Side-chain replacements in a nanobody against a helix-turn-helix domain-containing protein

The target is a helix-turn-helix domain-containing protein: MTKYAKLDSEVLSAIGAHPTSFSELFSPSVRQECLVIAEAEGKHPMDVFRILDRRLQSLRKLGVIQHVKGKGWIQP

The binder starts as this nanobody, numbered sequentially rather than by an antibody scheme: QLQLVESGGGLVQAGGSMRLSCAASRNFGLPYMGWHRQAPGKQRELVAKIVGGSTSYADSVKGRFTISRDNTKNTVYLQMNSLKVEDTAVYYCAALDTNDDDGYWGQGTQVTVSS

Predicted structure:
Amino acid sequence: MTKYAKLDSEVLSAIGAHPTSFSELFSPSVRQECLVIAEAEGKHPMDVFRILDRRLQSLRKLGVIQHVKGKGWIQP
Amino acid sequence: QLQLVESGGGLVQAGGSMRLSCAASRNFGLPYMGWHRQAPGKQRELVAKIVGGSTSYADSVKGRFTISRDNTKNTVYLQMNSLKVEDTAVYYCAALDTNDDDGYWGQGTQVTVSS
């Protein structure tokens, strides 16, 4: 399984036309997958939210998702 | 790593059609492939994308542009119909592999639409 296959599938399924906040995206299953990635990178479990944020930024840089200030993420 | 090479750009008259190609150096996984464009003096904008097998388009090109992928050739296409002068831009292919932290961009291909 590739590094981001599970995380990307869950994140892109959860983000639609209506804004989805970071906390809404950070479901138990997303949190668990971020923990798997963080452990593989040798990161502390308290840093798992940074894994999600990093991936959201990669997706945003390519225009896949957009952040709406004060509201959350959308697929534009 | 992954290399993306655009081709098919050039000069075309308004109302005409053009097909852009983006050849990838290897097969890769989704979630993302897409076409972006940058007109002179403007910011780069998303034109069309394939996300998890679903396609979507910027409002300015809906009904005129079609994105497609040929998995047997590792190639993504942008079919552009009913071209307008405002479609003039450098068009860039972009992709994100599920194995990679960062995305990849092609070098760009110029599309010039004359009135």

All structures and all effects of sequence changes come from computational predictions of the interface, not from measurements.

Problem: What happens when binder K49, in CDR2, is shortened by K49→S?

Solution: Predicted affinity falls sharply from the starting design. K49 hydrogen-bonds to the backbone of target V64, and with serine the binder cannot be placed reliably. Serine is probably too short to reach that backbone. K49 stays.

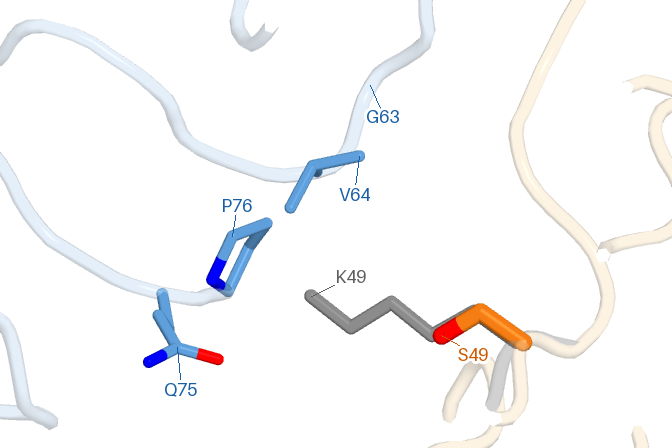
K49→S laid onto the earlier pose, with the old side chain gray, the new one orange, and target G63, V64, Q75 and P76 blue. These views use one predicted model apiece and draw its polar contacts as dashes; a bond that most other predictions lack is treated as absent in the text.

Problem: How does P31→A, in the binder's CDR1, fare?

Solution: It is predicted to be advantageous and becomes the running best. Alanine rests against target D8 as proline does, while binder V51 loses contact with target V64. These contacts do not explain the gain, though removing the proline ring may let the loop settle more comfortably.

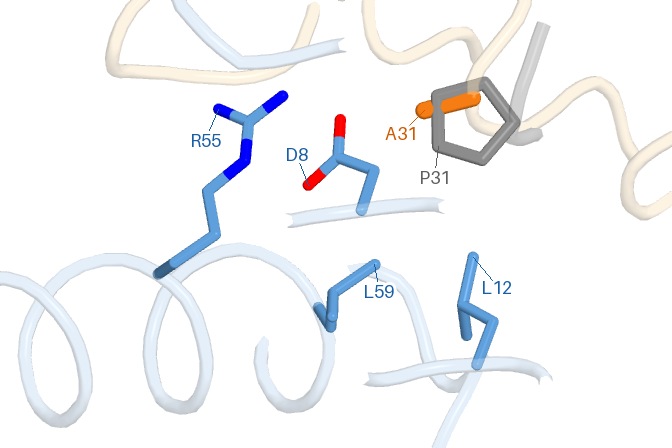
P31→A beside target D8, L12, R55 and L59.

Problem: What does a negative charge do in the binder's CDR3, through N99→D?

Solution: The replacement is predicted to be tolerated, with no clear gain. Both side chains lie against target T2, and aspartate adds a hydrogen bond to the backbone of target K3. Their similar shapes may make them interchangeable here. The running best keeps N99.

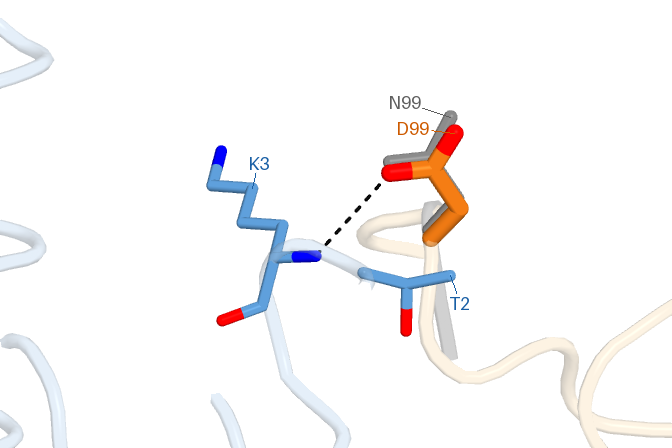
N99→D beside target T2 and K3.

Problem: What follows from T98→M, next door in CDR3?

Solution: This step is expected to reduce affinity and is set aside. Methionine keeps the backbone hydrogen bond with target Y4 and the contact with target A5, but only leans on target T2, where threonine forms a hydrogen bond. Losing the hydroxyl may outweigh a new salt bridge between binder D101 and target R54.

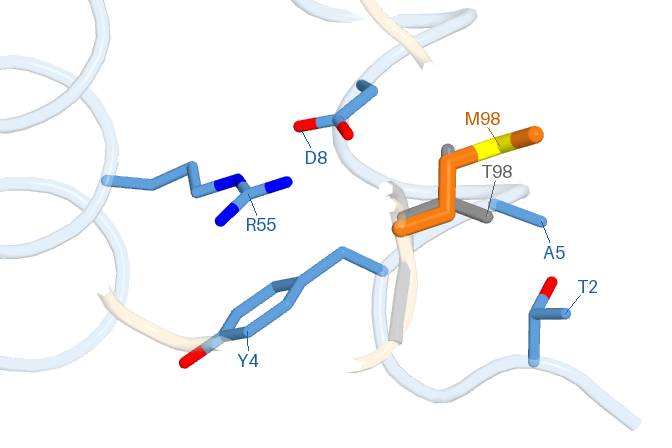
T98→M among target T2, Y4, A5, D8 and R55.

Problem: How does the binder respond to L96→W in CDR3?

Solution: Predicted affinity falls steeply, so L96 remains. Leucine nestles against R55, L59 and L62 on a target helix, whereas the tryptophan variant has no dependable binding arrangement. Both residues are hydrophobic, which suggests that the indole ring is too large for this spot.

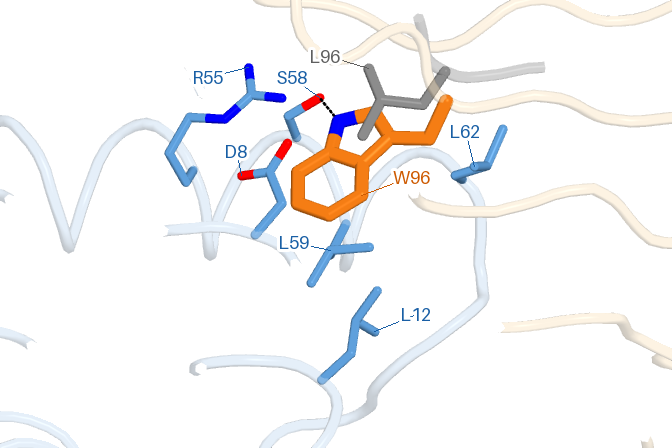
L96→W with target D8, L12, R55, S58, L59 and L62.

Problem: What is the effect of lengthening an acidic CDR3 side chain with D97→E?

Solution: It is predicted to be very damaging and is dropped. Binder D97 hydrogen-bonds through its backbone to target R55, and with glutamate the complex becomes uncertain. A backbone contact does not explain this sensitivity; perhaps the shorter side chain helps shape the loop.

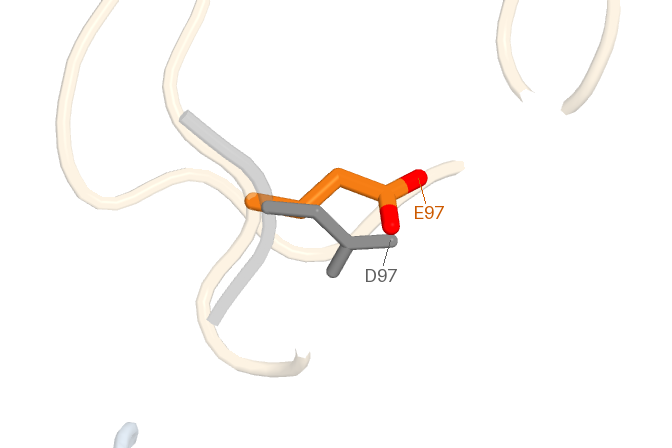
D97→E, with no target residue near enough to draw.

Problem: What comes of placing an aromatic ring in CDR3 with D101→Y?

Solution: A large loss of affinity is expected. Although close to the like charge of target E41, binder D101 forms a salt bridge with target K3, touches and hydrogen-bonds to target Y4, and bonds through its backbone to target S58. Tyrosine yields no trustworthy pose, plausibly because it removes the charge and adds bulk. D101 is retained.

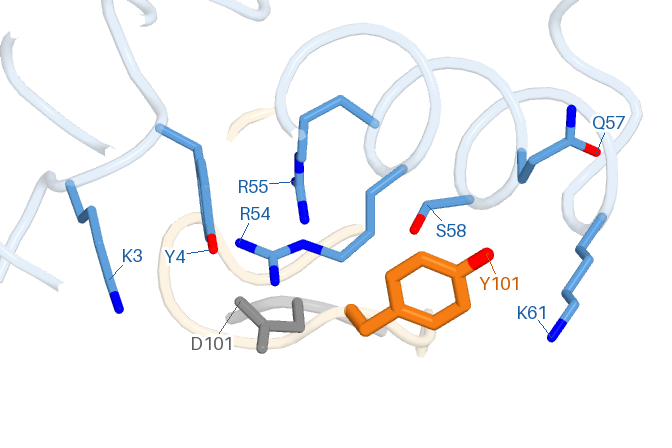
D101→Y with target K3, Y4, R54, R55 and S58 among its neighbours.

Problem: Back at binder position 99, how does N99→T compare with the running best?

Solution: Predicted affinity falls a long way, and N99 stays. Threonine touches target T2 just as asparagine does, so the contacts give no reason. Since aspartate is tolerated, the loop may need a backbone conformation that suits asparagine and aspartate but strains a β-branched residue.

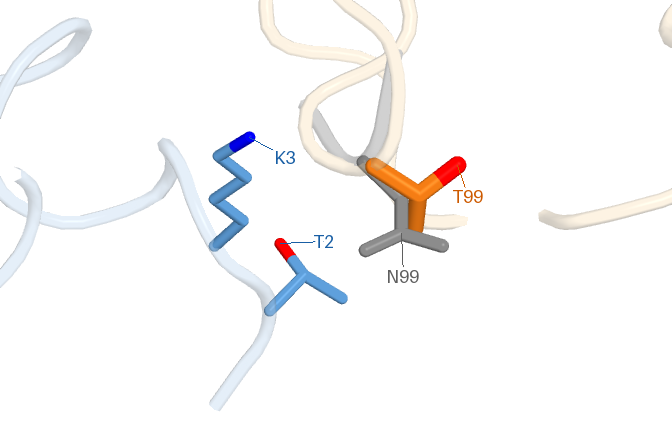
N99→T beside target T2 and K3.

Problem: What happens with G103→R, toward the end of the binder's CDR3?

Solution: The step is predicted to be severely damaging and is not kept. Glycine only grazes target L62, and the arginine variant finds no convincing position on the target. A long, charged side chain may lack room here, or the loop may depend on glycine's flexibility.

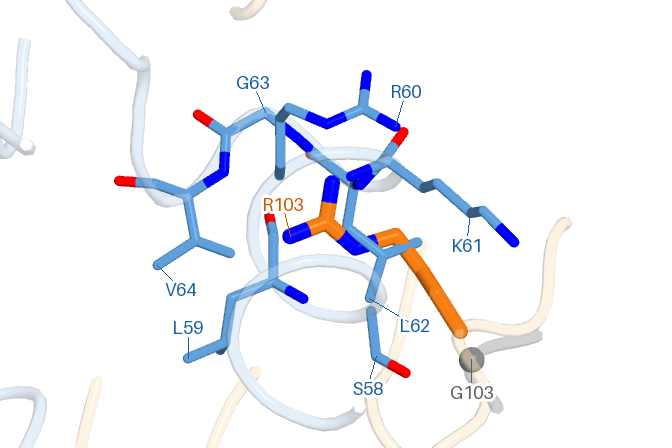
G103→R laid onto the earlier pose, beside target residues S58 through V64.

Problem: How does V51→M, in the binder's CDR2, turn out?

Solution: Predicted affinity is essentially unchanged. Valine contacts target L12, and methionine extends that reach to target V64 and Q75. The extra contact may be offset by the cost of ordering a flexible side chain. The running best keeps V51.

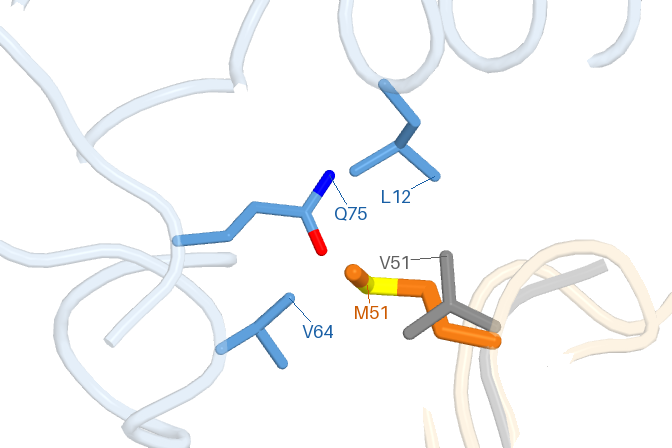
V51→M near target L12, V64 and Q75.

Problem: What results from an acid at binder position 98, T98→E?

Solution: It is expected to reduce affinity drastically, so T98 remains. Threonine hydrogen-bonds to target T2, pairs backbones with target Y4 and touches target A5, while glutamate leaves the binder's placement in doubt. Together with the methionine result, this suggests that the site suits a short hydroxyl side chain better than a long one.

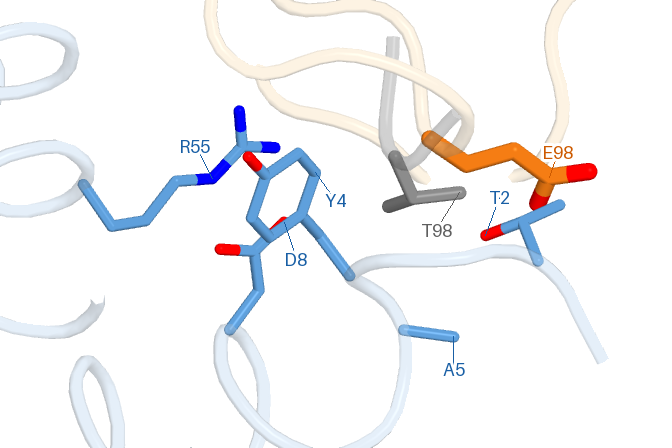
T98→E laid onto the earlier pose, among target T2, Y4, A5, D8 and R55.

Problem: What does exchanging a hydrophobic CDR1 residue for an acid, L30→D, do?

Solution: It is expected to enhance affinity greatly and joins A31 in the running best. Binder L30 has no lasting contact with the target. Aspartate lies against target M1 and A5 and hydrogen-bonds to both the backbone and side chain of target T2, so it may anchor the target's N-terminus.

The pose also shifts. Binder Y32 gains target L12 and L59, and binder L46 meets target V64. Meanwhile binder A31 leaves target D8, binder V51 leaves target L12, and binder H36 loses its hydrogen bond to the backbone of target L62. The new hydrophobic packing may supply part of the gain.

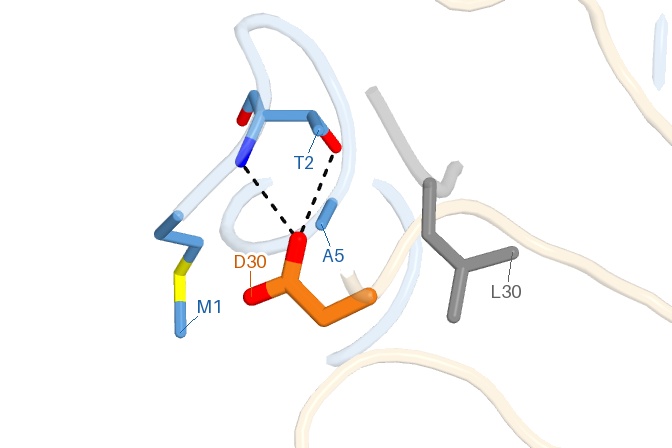
L30→D, with the old binder laid onto the new pose beside target M1, T2 and A5.

Problem: In this new pose, how does D101→L in CDR3 fare?

Solution: Predicted affinity falls heavily, and D101 stays. The aspartate now forms salt bridges with target R54 and R55. Leucine keeps the backbone hydrogen bond to target S58 but trades those bridges for contact with target Q57 and K61. Among other shifts, binder S54 loses its hydrogen bond to target S9. As with tyrosine, removing the negative charge beside basic target residues is a likely cause.

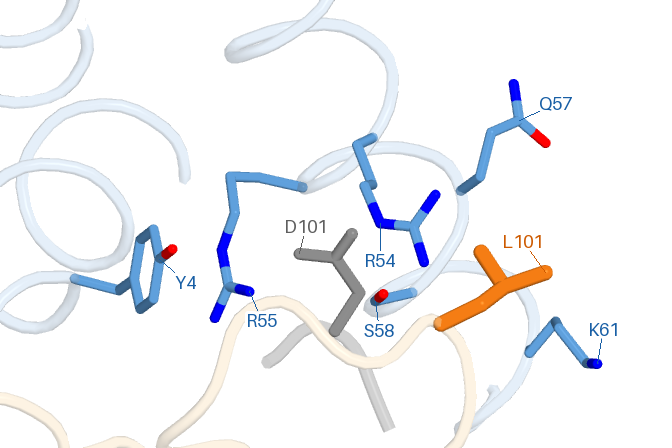
D101→L with target Y4, R54, R55, Q57, S58 and K61.

Problem: What does a larger side chain do near the start of the binder's CDR3, with A95→L?

Solution: The replacement is predicted to be highly damaging and is discarded. Alanine just brushes target L62, and leucine makes no consistent target contact. Binder L96 and T98 gain contact with target R55 and Y4 respectively, but binder Y32 leaves target L59 and binder S54 no longer bonds to target S9. The effect is probably indirect, with the added bulk displacing nearby loops.

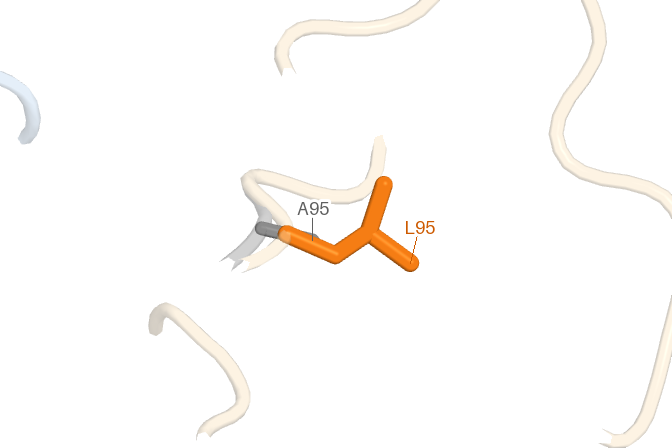
A95→L, with no target residue close enough to show.

Problem: How does V51→L in CDR2 compare with the running best?

Solution: It is expected to reduce affinity substantially, so V51 is kept. Valine now sits against target A5 and S9, whereas leucine meets target D8 and S9. Binder D30 loses target A5, and binder Y32 loses target L12 and L59. Methionine is tolerated in the earlier pose, so the shifted pose may leave less room, or leucine's branching may fit poorly against this helix.

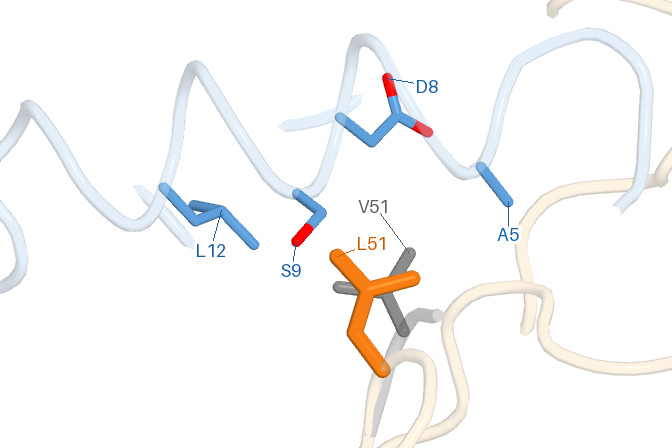
V51→L beside target A5, D8, S9 and L12.

Problem: What follows from an aromatic residue at binder position 97, D97→F?

Solution: Predicted affinity again falls sharply, and the step is dropped. Aspartate now only skims target Y4, while phenylalanine bonds through its backbone to target R55. Binder D100 loses its own backbone bond to that arginine, and binder Y32 and L96 lose target L59 and L62 respectively. New contacts, including a salt bridge from binder D102 to target K61, apparently do not compensate. Like the glutamate result, this hints that D97 organises the loop.

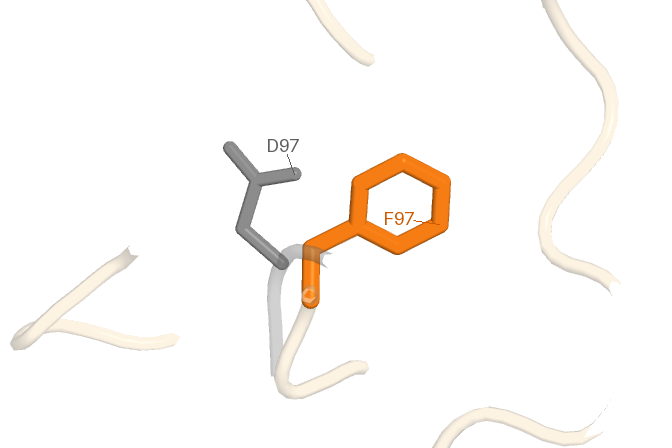
D97→F, with no target residue within drawing distance.

Problem: What happens when a CDR3 acid becomes an amide, with D100→N?

Solution: Predicted affinity rises, and N100 enters the running best. Both residues hydrogen-bond through the backbone to target R55, but neighbouring binder N99 gains backbone hydrogen bonds to target K3 and Y4. Removing a charge from this aspartate-rich loop may ease internal repulsion and let it settle against the target.

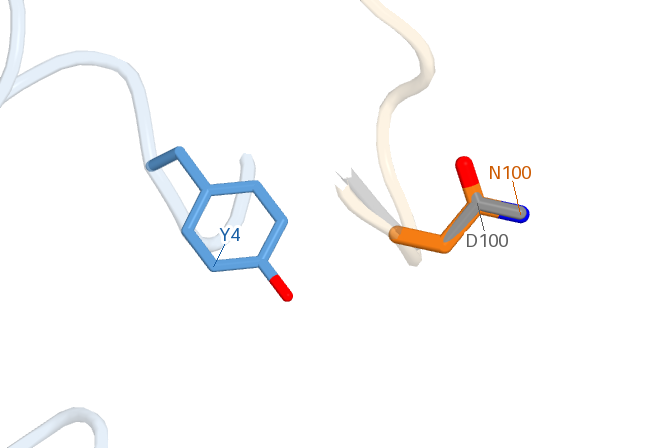
D100→N beside target Y4.

The best design overall combines L30→D, P31→A and D100→N, and is predicted to bind far better than the starting nanobody: QLQLVESGGGLVQAGGSMRLSCAASRNFGDAYMGWHRQAPGKQRELVAKIVGGSTSYADSVKGRFTISRDNTKNTVYLQMNSLKVEDTAVYYCAALDTNNDDGYWGQGTQVTVSS

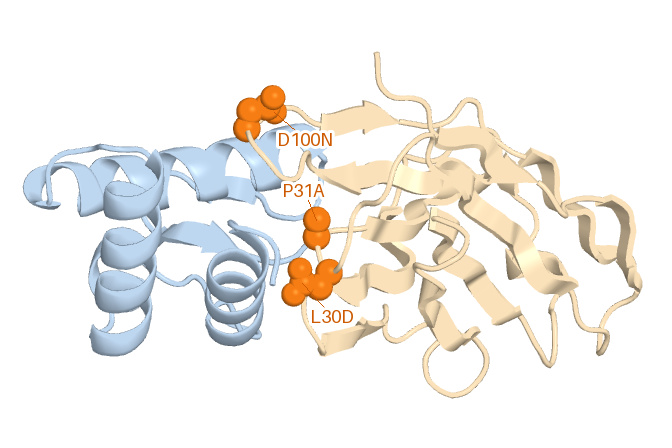
The final complex, with the target pale blue, the binder pale orange, and the side chains of binder D30, A31 and N100 as orange spheres.

The predictions favor a binder that holds the target's N-terminus with short polar residues: aspartate at binder position 30, threonine at 98, and asparagine at 99, where aspartate is also tolerated in the earlier pose. They favor covering the hydrophobic surface of target L12, L59, L62 and V64 with binder Y32, L46, L96 and W105, alongside the long K49 side chain that reaches target Q75. Negative charge is favored at binder 101, facing target R54 and R55, while a neutral amide does better at 100.

The predictions also favor keeping binder A31, V51, A95, D97 and G103, whose compact shapes may help the loops fit. They argue against shortening binder K49, putting leucine at 51 or threonine at 99, enlarging positions 95 through 98 or 103, and removing the acid at 101.